Engineer: A methionine sits exposed on a helix of our target, one turn from a tyrosine. The protein is an excisionase-family DNA binding domain-containing protein from Geodermatophilus amargosae, possibly just one domain of it.

Target: MASTRRPIPDGYVSIKQAAGILGCTAMTVYRMFERGQLQKLKDPRNRHNVLIKASEVRALASAEPVVV

Starting minibinder, 83 residues: MTEEEAERWFDEFIDEWESIDDDEDDEAERSFVRFYERVTAILERGRARTTDPRLLADLDFALRAMRDIFADFLAEIRRRRND

Here is the predicted structure of the unmutated complex.
């Protein structure tokens, strides 16, 4: 069997997907959680999974200068 | 160890964690426990062998984040057992 990944709900992305969209590593995404740049959410149907609103990731990917 | 290697191990840990399904049985959970133990041992060895403050900070962050993830993983397993 090929894929074992559970489908991500519409409107959300995984940490790996967010890293791909942003052009960074998963470690950088986790730093963004700590800095409050992305909100970490839990999937009520798969309690081990973290989800991120896709709109938040897209906004960050196309954002003007960020506050550091 | 290099910063790139540390990031790669963290990314692989996240990838493995994201692949666990709630429908998975005890074998999948045990496999993740062994993977967590292996990756933390690798990163801790790297931390013990470097004096580079940037790499030390990266390793400390990675190990802390992985510990938090693993604690949540164990809490979810316990919640199911107690149900």
């Amino acid at each position: 069997m090929a894929s074992t990944r559970r489908p991500i709900p519409d409107g959300y992305v995984s940490i790996k997907q967010a890293a791909g969209i942003l052009g960074c590593t998963a470690m950088t995404v986790y730093r963004m959680f700590e800095r409050g740049q992305l909100q970490k959410l839990k999937d009520p149907r798969n309690r081990h999974n973290v989800l991120i609103k896709a709109s938040e990731v897209r906004a960050l990917a196309s954002a003007e200068p960020v506050v550091v | 160890m290099t910063e790139e290697e540390a990031e790669r191990w963290f990314d692989e840990f996240i990838d493995e964690w994201e692949s666990i399904d709630d429908d998975e049985d005890d074998e999948a959970e045990r496999s993740f426990v062994r993977f967590y133990e292996r990756v933390t041992a690798i990163l801790e060895r790297g931390r013990a062998r470097t004096t580079d403050p940037r790499l030390l900070a990266d390793l400390d962050f990675a190990l802390r984040a992985m510990r938090d993830i693993f604690a949540d993983f164990l809490a979810e397993i316990r919640r199911r057992r107690n149900d």

How do they meet?

Analyst: All the structures and binding effects here come from computationally evaluating modelled interfaces, not from measurement. The methionine is target M27, which forms a nonpolar patch with A26 and Y30. The binder covers it with F10 and I14 from helix 1 and F61 from helix 3. Farther along helix 1, binder W17 meets target H48 and V50, and binder E18 meets target I15. The binder loop that follows lies beside target R47 and H48.

Engineer: What does D22L+A65R do?

Analyst: Predicted binding is improved, and this variant becomes the baseline. In the binder loop, D22 gives up a salt bridge and a backbone hydrogen bond with target R47, and the leucine rests against target H48 instead. On helix 3, R65 touches target Y30, as the alanine did. The substitutions come together, so neither can take the credit alone.

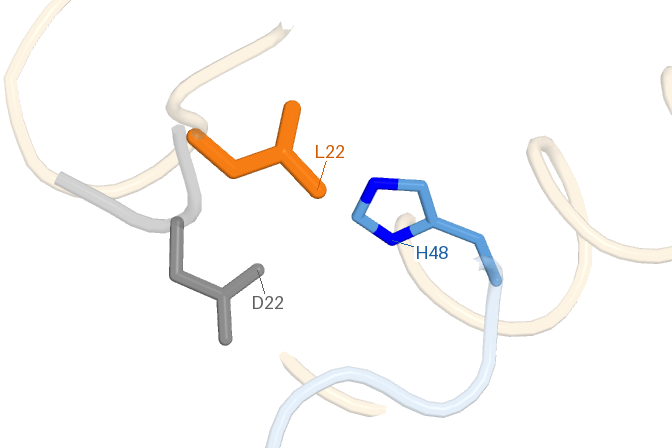
D22L beside target H48, with the old binder overlaid on the new pose, the old side chain gray, the new one orange and target residues blue. Each close-up shows one of several predicted models, with close polar atoms joined by dashes; the text follows the consensus of the predictions, so the two can differ.

Engineer: With that pair carried forward, what about D15E+E24D?

Analyst: Predicted binding is essentially unchanged, so the baseline stays. On helix 1, E15 still touches target K16 but lacks the aspartate's salt bridge. In the loop, D24 hydrogen-bonds to target S3, which E24 only grazes. These changes may cancel, or both may matter little.

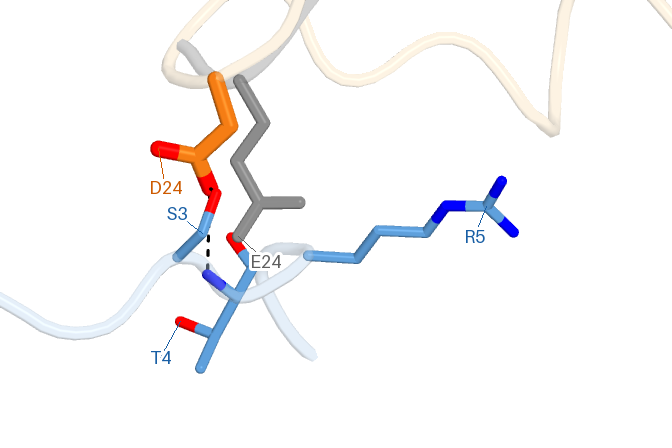
E24D near target S3, T4 and R5.

Engineer: And E7L+D11Y, on helix 1?

Analyst: Computed binding goes down sharply. Binder E7 lies against target T25 and M27, whereas leucine hardly reaches M27. Y11 touches that stretch but loses the aspartate's hydrogen bond to the backbone of target A26. Binder F10 and I14 also lose packing, so the bulky tyrosine may unseat the helix, though its effect is not isolated.

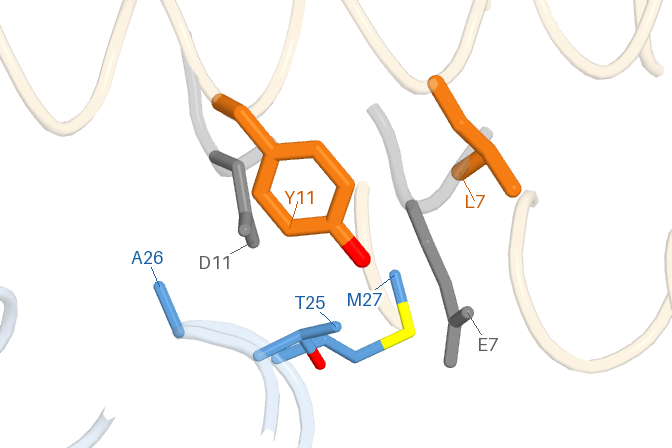
E7L+D11Y with target T25, A26 and M27.

Engineer: How does R65I fare?

Analyst: It comes out about level in the prediction and is not kept. Isoleucine contacts target Y30 as arginine does. Binder R64 gains a salt bridge to target E34, while binder I69 loses touch with Y30. Position 65 apparently does not need a positive charge.

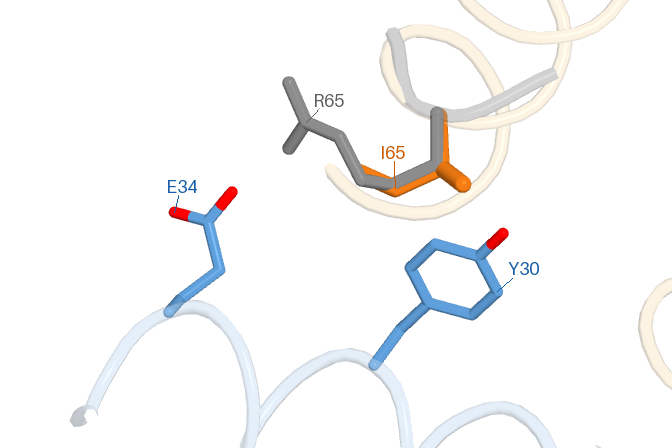
R65I beside target Y30 and E34.

Engineer: What happens with E18Q?

Analyst: The variant is predicted to bind worse. Binder E18 hydrogen-bonds to target S14 and the backbone of I15 and K16. Glutamine keeps the I15 bond and finds the backbone of target V50, but loses S14 and K16. A carboxylate can accept hydrogen bonds through both oxygens, which probably suits these neighboring backbone NH groups better than a neutral amide does.

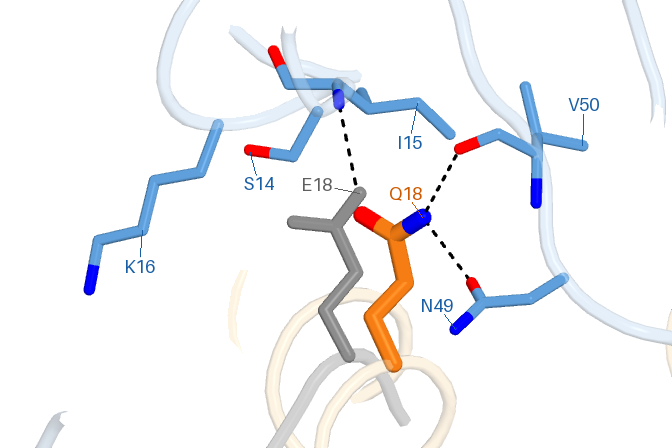
E18Q among target S14, I15, K16, N49 and V50.

Engineer: What about E3P, near the start of helix 1?

Analyst: Computed binding holds about steady, and the baseline stands. Neither residue makes a lasting contact with the target. Proline is often tolerated in the first turn of a helix, where its missing backbone NH costs little.

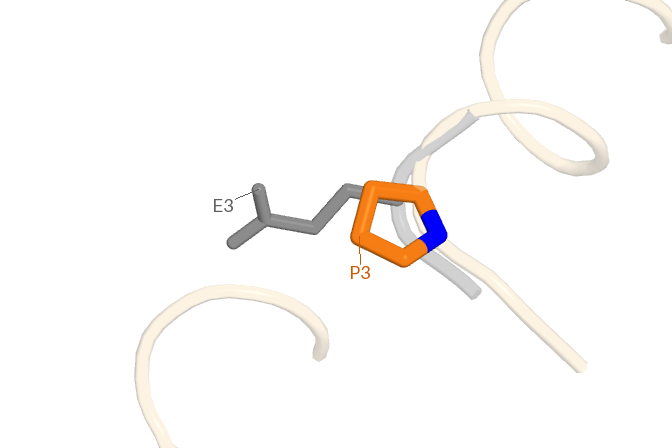
E3P, with no target residue close enough to be drawn.

Engineer: And D72I+E76N, on helix 3?

Analyst: That pair falls far behind in the prediction. Isoleucine cannot replace the salt bridge from binder D72 to target K42. N76 hydrogen-bonds to target R47 but gives up the glutamate's packing on H48, and binder W17 loses target I15 and V50. Removing two acids beside a basic target loop is a plausible cause, but their shares cannot be separated.

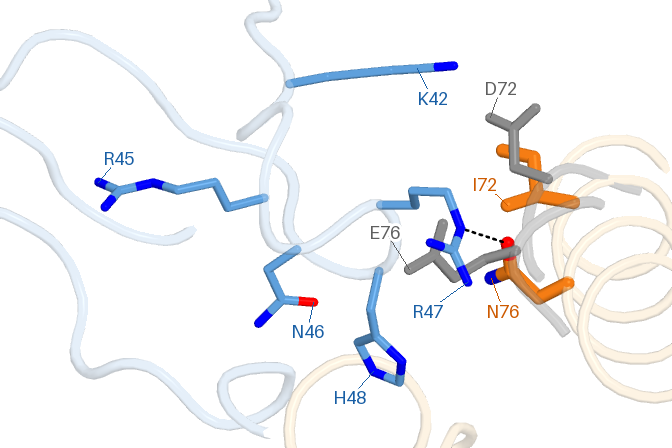
D72I+E76N facing target K42, R45, N46, R47 and H48.

Engineer: What comes of changing the aromatics with F10W+W17F?

Analyst: Predicted binding is reduced. W10 touches target A26, M27 and Y30, just as F10 does. F17 still meets target H48 but loses I15 and V50, and without an indole NH it cannot hydrogen-bond to the H48 backbone. The contacts point to position 17, although a cost from W10 remains possible.

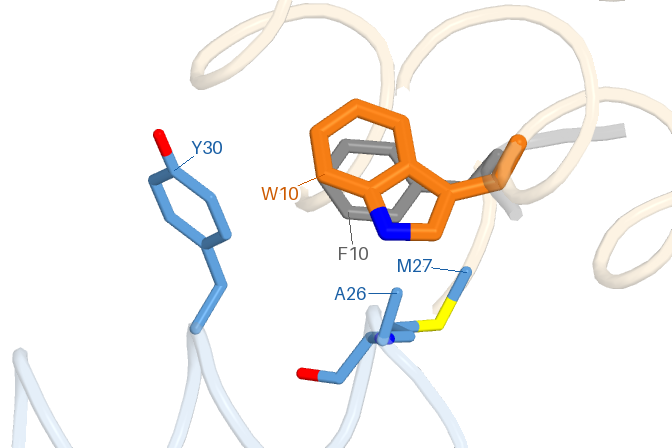
F10W against target A26, M27 and Y30.

Engineer: How about E18Y?

Analyst: It is far inferior by the score. Tyrosine lies against target I15 and V50 but makes none of the glutamate's hydrogen bonds. Binder I14 and W17 both lose target I15, suggesting that the ring also disturbs its neighbors.

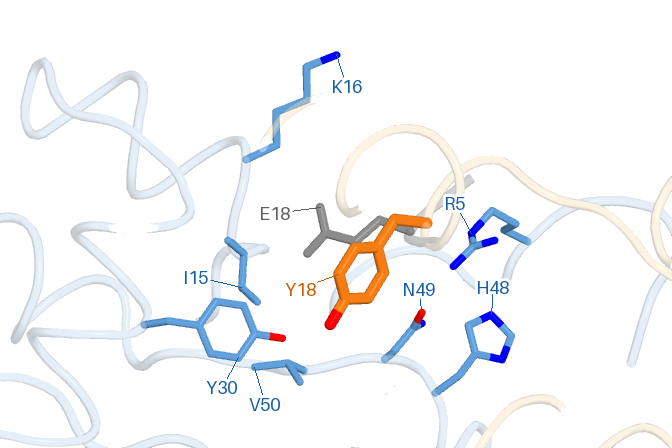
E18Y with nearby target residues, including I15, K16 and V50.

Engineer: What does E24Q do in the loop?

Analyst: Predicted binding stays about the same. Binder E24 only brushes target S3, and glutamine has no stable partner, so there seems little to lose.

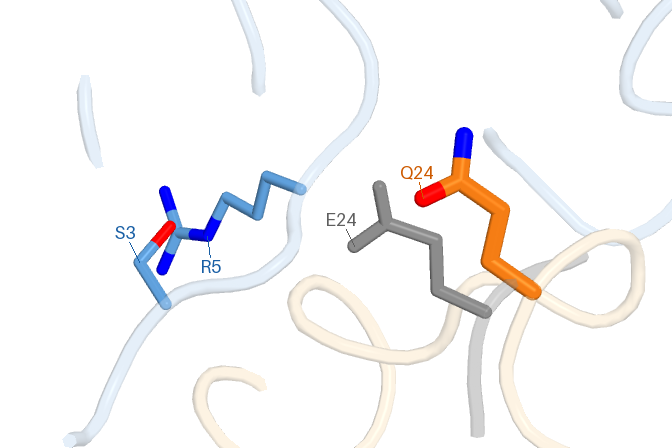
E24Q near target S3 and R5.

Engineer: And F10H?

Analyst: This variant is predicted to bind much worse. Phenylalanine spans target A26, M27 and Y30, while histidine retains only M27. A smaller, more polar ring is probably a poor cover for this hydrophobic patch.

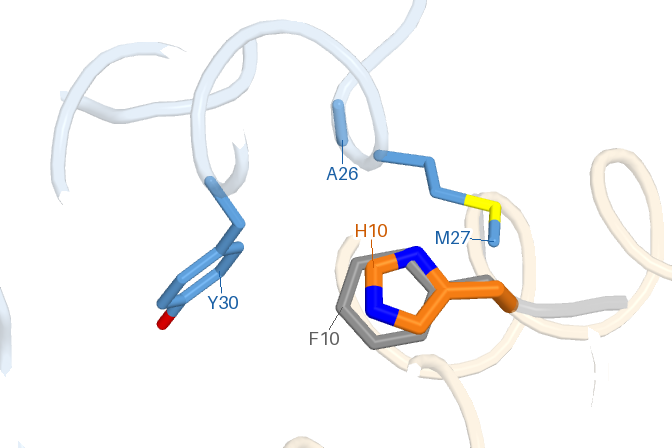
F10H beside target A26, M27 and Y30.

Engineer: What is the result for E18V?

Analyst: Computed binding goes down. Short, nonpolar valine forfeits the hydrogen bonds to target S14, I15 and K16, and merely skims H48. Binder W17 also loses its packing on target I15 and its bond to the H48 backbone, so the cost may extend beyond one side chain.

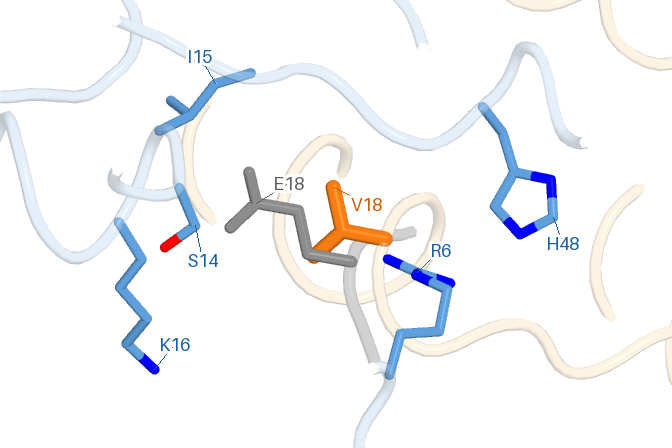
E18V with target R6, S14, I15, K16 and H48.

Engineer: How does E24N compare?

Analyst: It roughly ties with the baseline in the prediction. Asparagine drops the faint contact with target S3 and finds nothing lasting in its place.

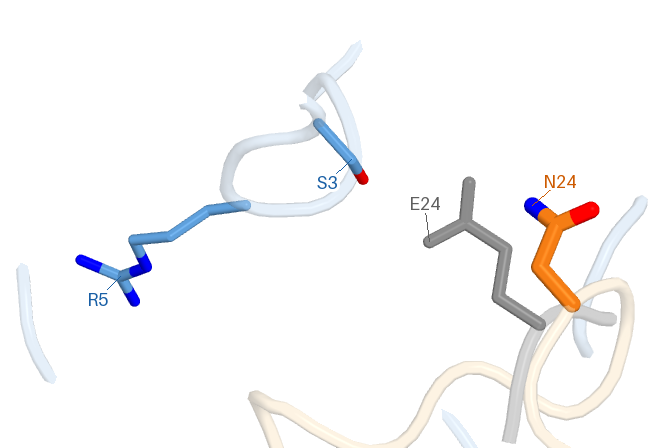
E24N near target S3 and R5.

Engineer: And E24D alone?

Analyst: Predicted binding is effectively unchanged. Aspartate grazes target S3 as glutamate does, and binder R80 gains a hydrogen bond to the backbone of target R45 without evident benefit. The baseline is still D22L+A65R.

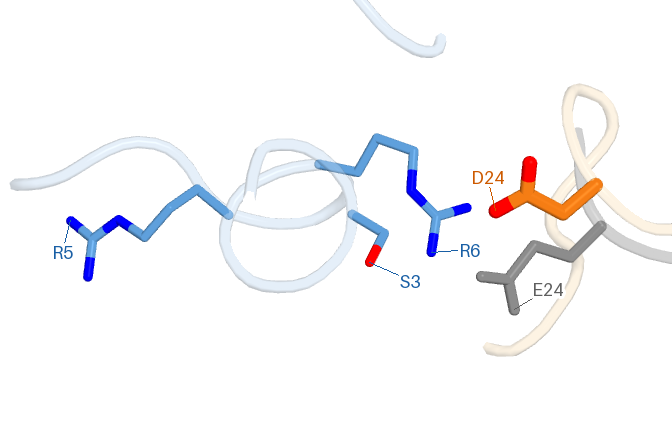
E24D near target S3, R5 and R6.

Engineer: What about A62L, on helix 3?

Analyst: It comes out ahead in the prediction and joins the baseline. Alanine scarcely reaches target M27, whereas leucine packs against it, alongside binder F10 and F61. The longer side chain probably buries more of the methionine, and the gain comes even though binder I69 loses contact with target Y30.

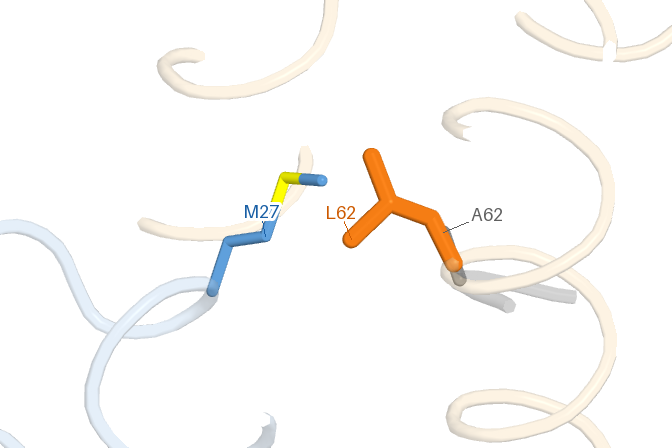
A62L beside target M27.

Engineer: On that new baseline, what does D15E+A57D give?

Analyst: Computed binding hardly moves, so neither substitution is kept. E15 turns a glancing contact with target K16 into a salt bridge, and D57 on helix 3 pairs with target R31, where alanine has no regular contact. Binder E18 loses its bond to target S14. That loss may offset the gains, or exposed salt bridges may add little in competition with water.

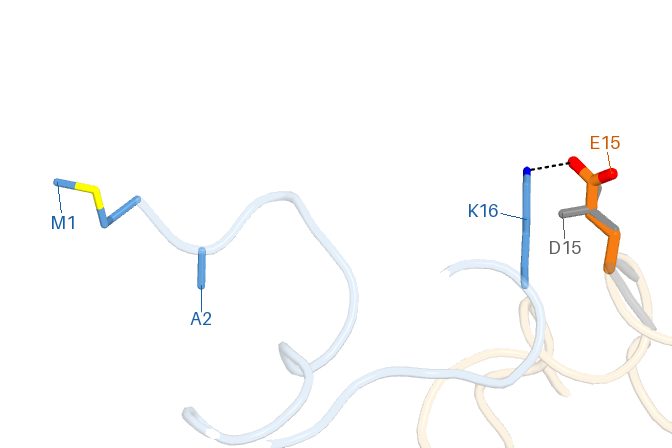
D15E with target M1, A2 and K16.

Engineer: And D15E+E18Q?

Analyst: The pair is inferior by the score. E15 again forms a salt bridge with target K16. Q18 trades the hydrogen bonds to target S14 and the K16 backbone for bonds to N49 and the V50 backbone, and binder D72 loses its salt bridge with target K42.

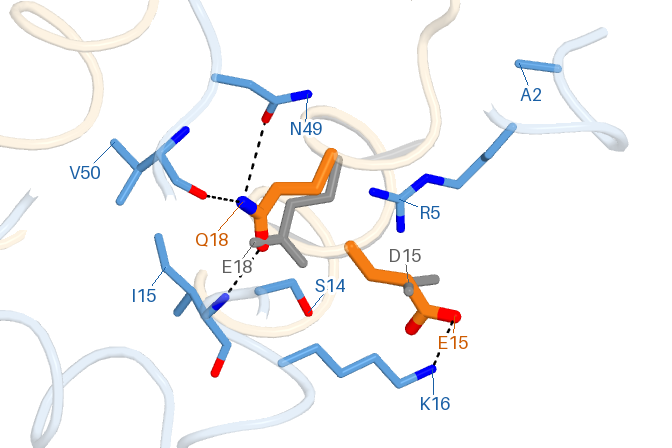
D15E+E18Q with target residues including S14, I15, K16, N49 and V50.

Engineer: What does E18Q do by itself, now that L62 is present?

Analyst: Predicted binding is reduced, so this substitution is enough to cause a drop without D15E. Glutamine again bonds to target N49 and the backbone of I15 and V50, while missing S14 and K16. Even new packing of binder I14 and I69 on target Y30, and a salt bridge from binder D21 to target R6, do not compensate.

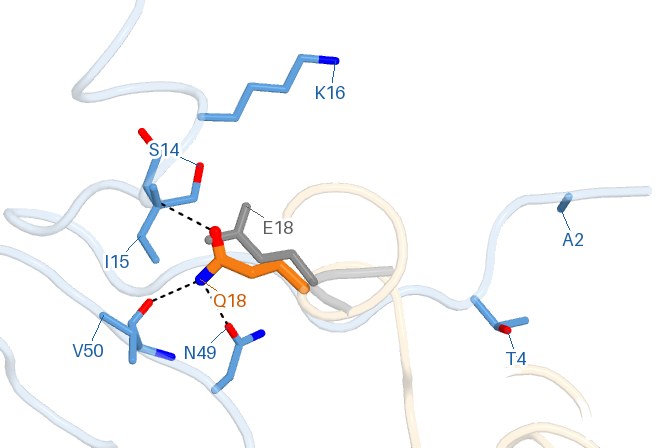
E18Q with target residues including S14, I15, K16 and N49.

Engineer: How does E18Q+R65I turn out?

Analyst: It comes out behind in the prediction. Q18 makes none of the glutamate's hydrogen bonds and only brushes target S14, I15, N49 and V50. I65 keeps the contact with target Y30, and binder R64 again pairs with target E34. Since R65I alone is about neutral on the earlier baseline, E18Q is the likelier cause.

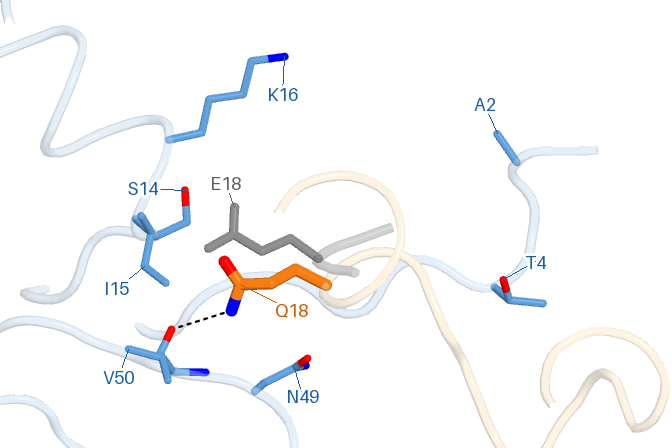
E18Q near target residues including S14, I15, N49 and V50.

Engineer: Which design is best overall, then?

Analyst: The one carrying D22L+A62L+A65R. It is predicted to bind better than the start, and its interface is modelled with confidence.

Final sequence: MTEEEAERWFDEFIDEWESIDLDEDDEAERSFVRFYERVTAILERGRARTTDPRLLADLDFLLRRMRDIFADFLAEIRRRRND

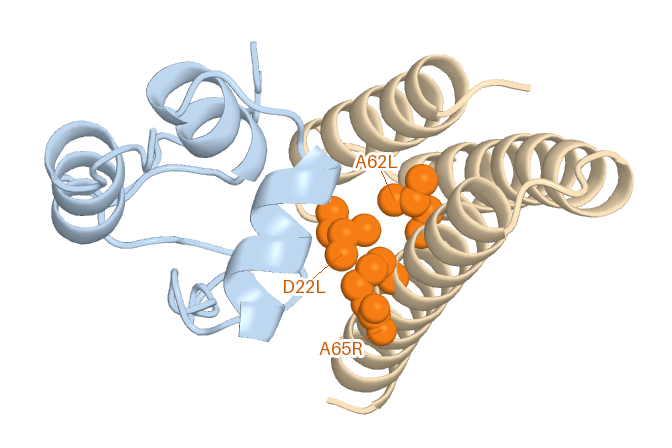
The whole final complex, with the target pale blue, the binder pale orange and the side chains of D22L+A62L+A65R as orange spheres.

Engineer: What does this target want from a binder?

Analyst: The predictions favor hydrophobic cover over target A26, M27 and Y30, supplied by binder F10, I14, F61 and a leucine at 62. Histidine at 10 is a substitution to avoid. They also favor glutamate at binder position 18, apparently for its fit to the backbone of target I15 and K16. Glutamine, valine and especially tyrosine all fall short there.

Paired substitutions give less certain support for keeping binder W17 against target H48 and V50, E7 and D11 near target T25 to M27, and the acids D72 and E76 beside the target's basic loop. Binder L22 and R65 are favored as a pair, though isoleucine serves about equally at 65. The substitutions tried at binder positions 3, 15, 24 and 57 show little effect. Above all, the predictions favor adding nonpolar packing around the methionine while leaving helix 1's hydrogen bonds to the target backbone intact.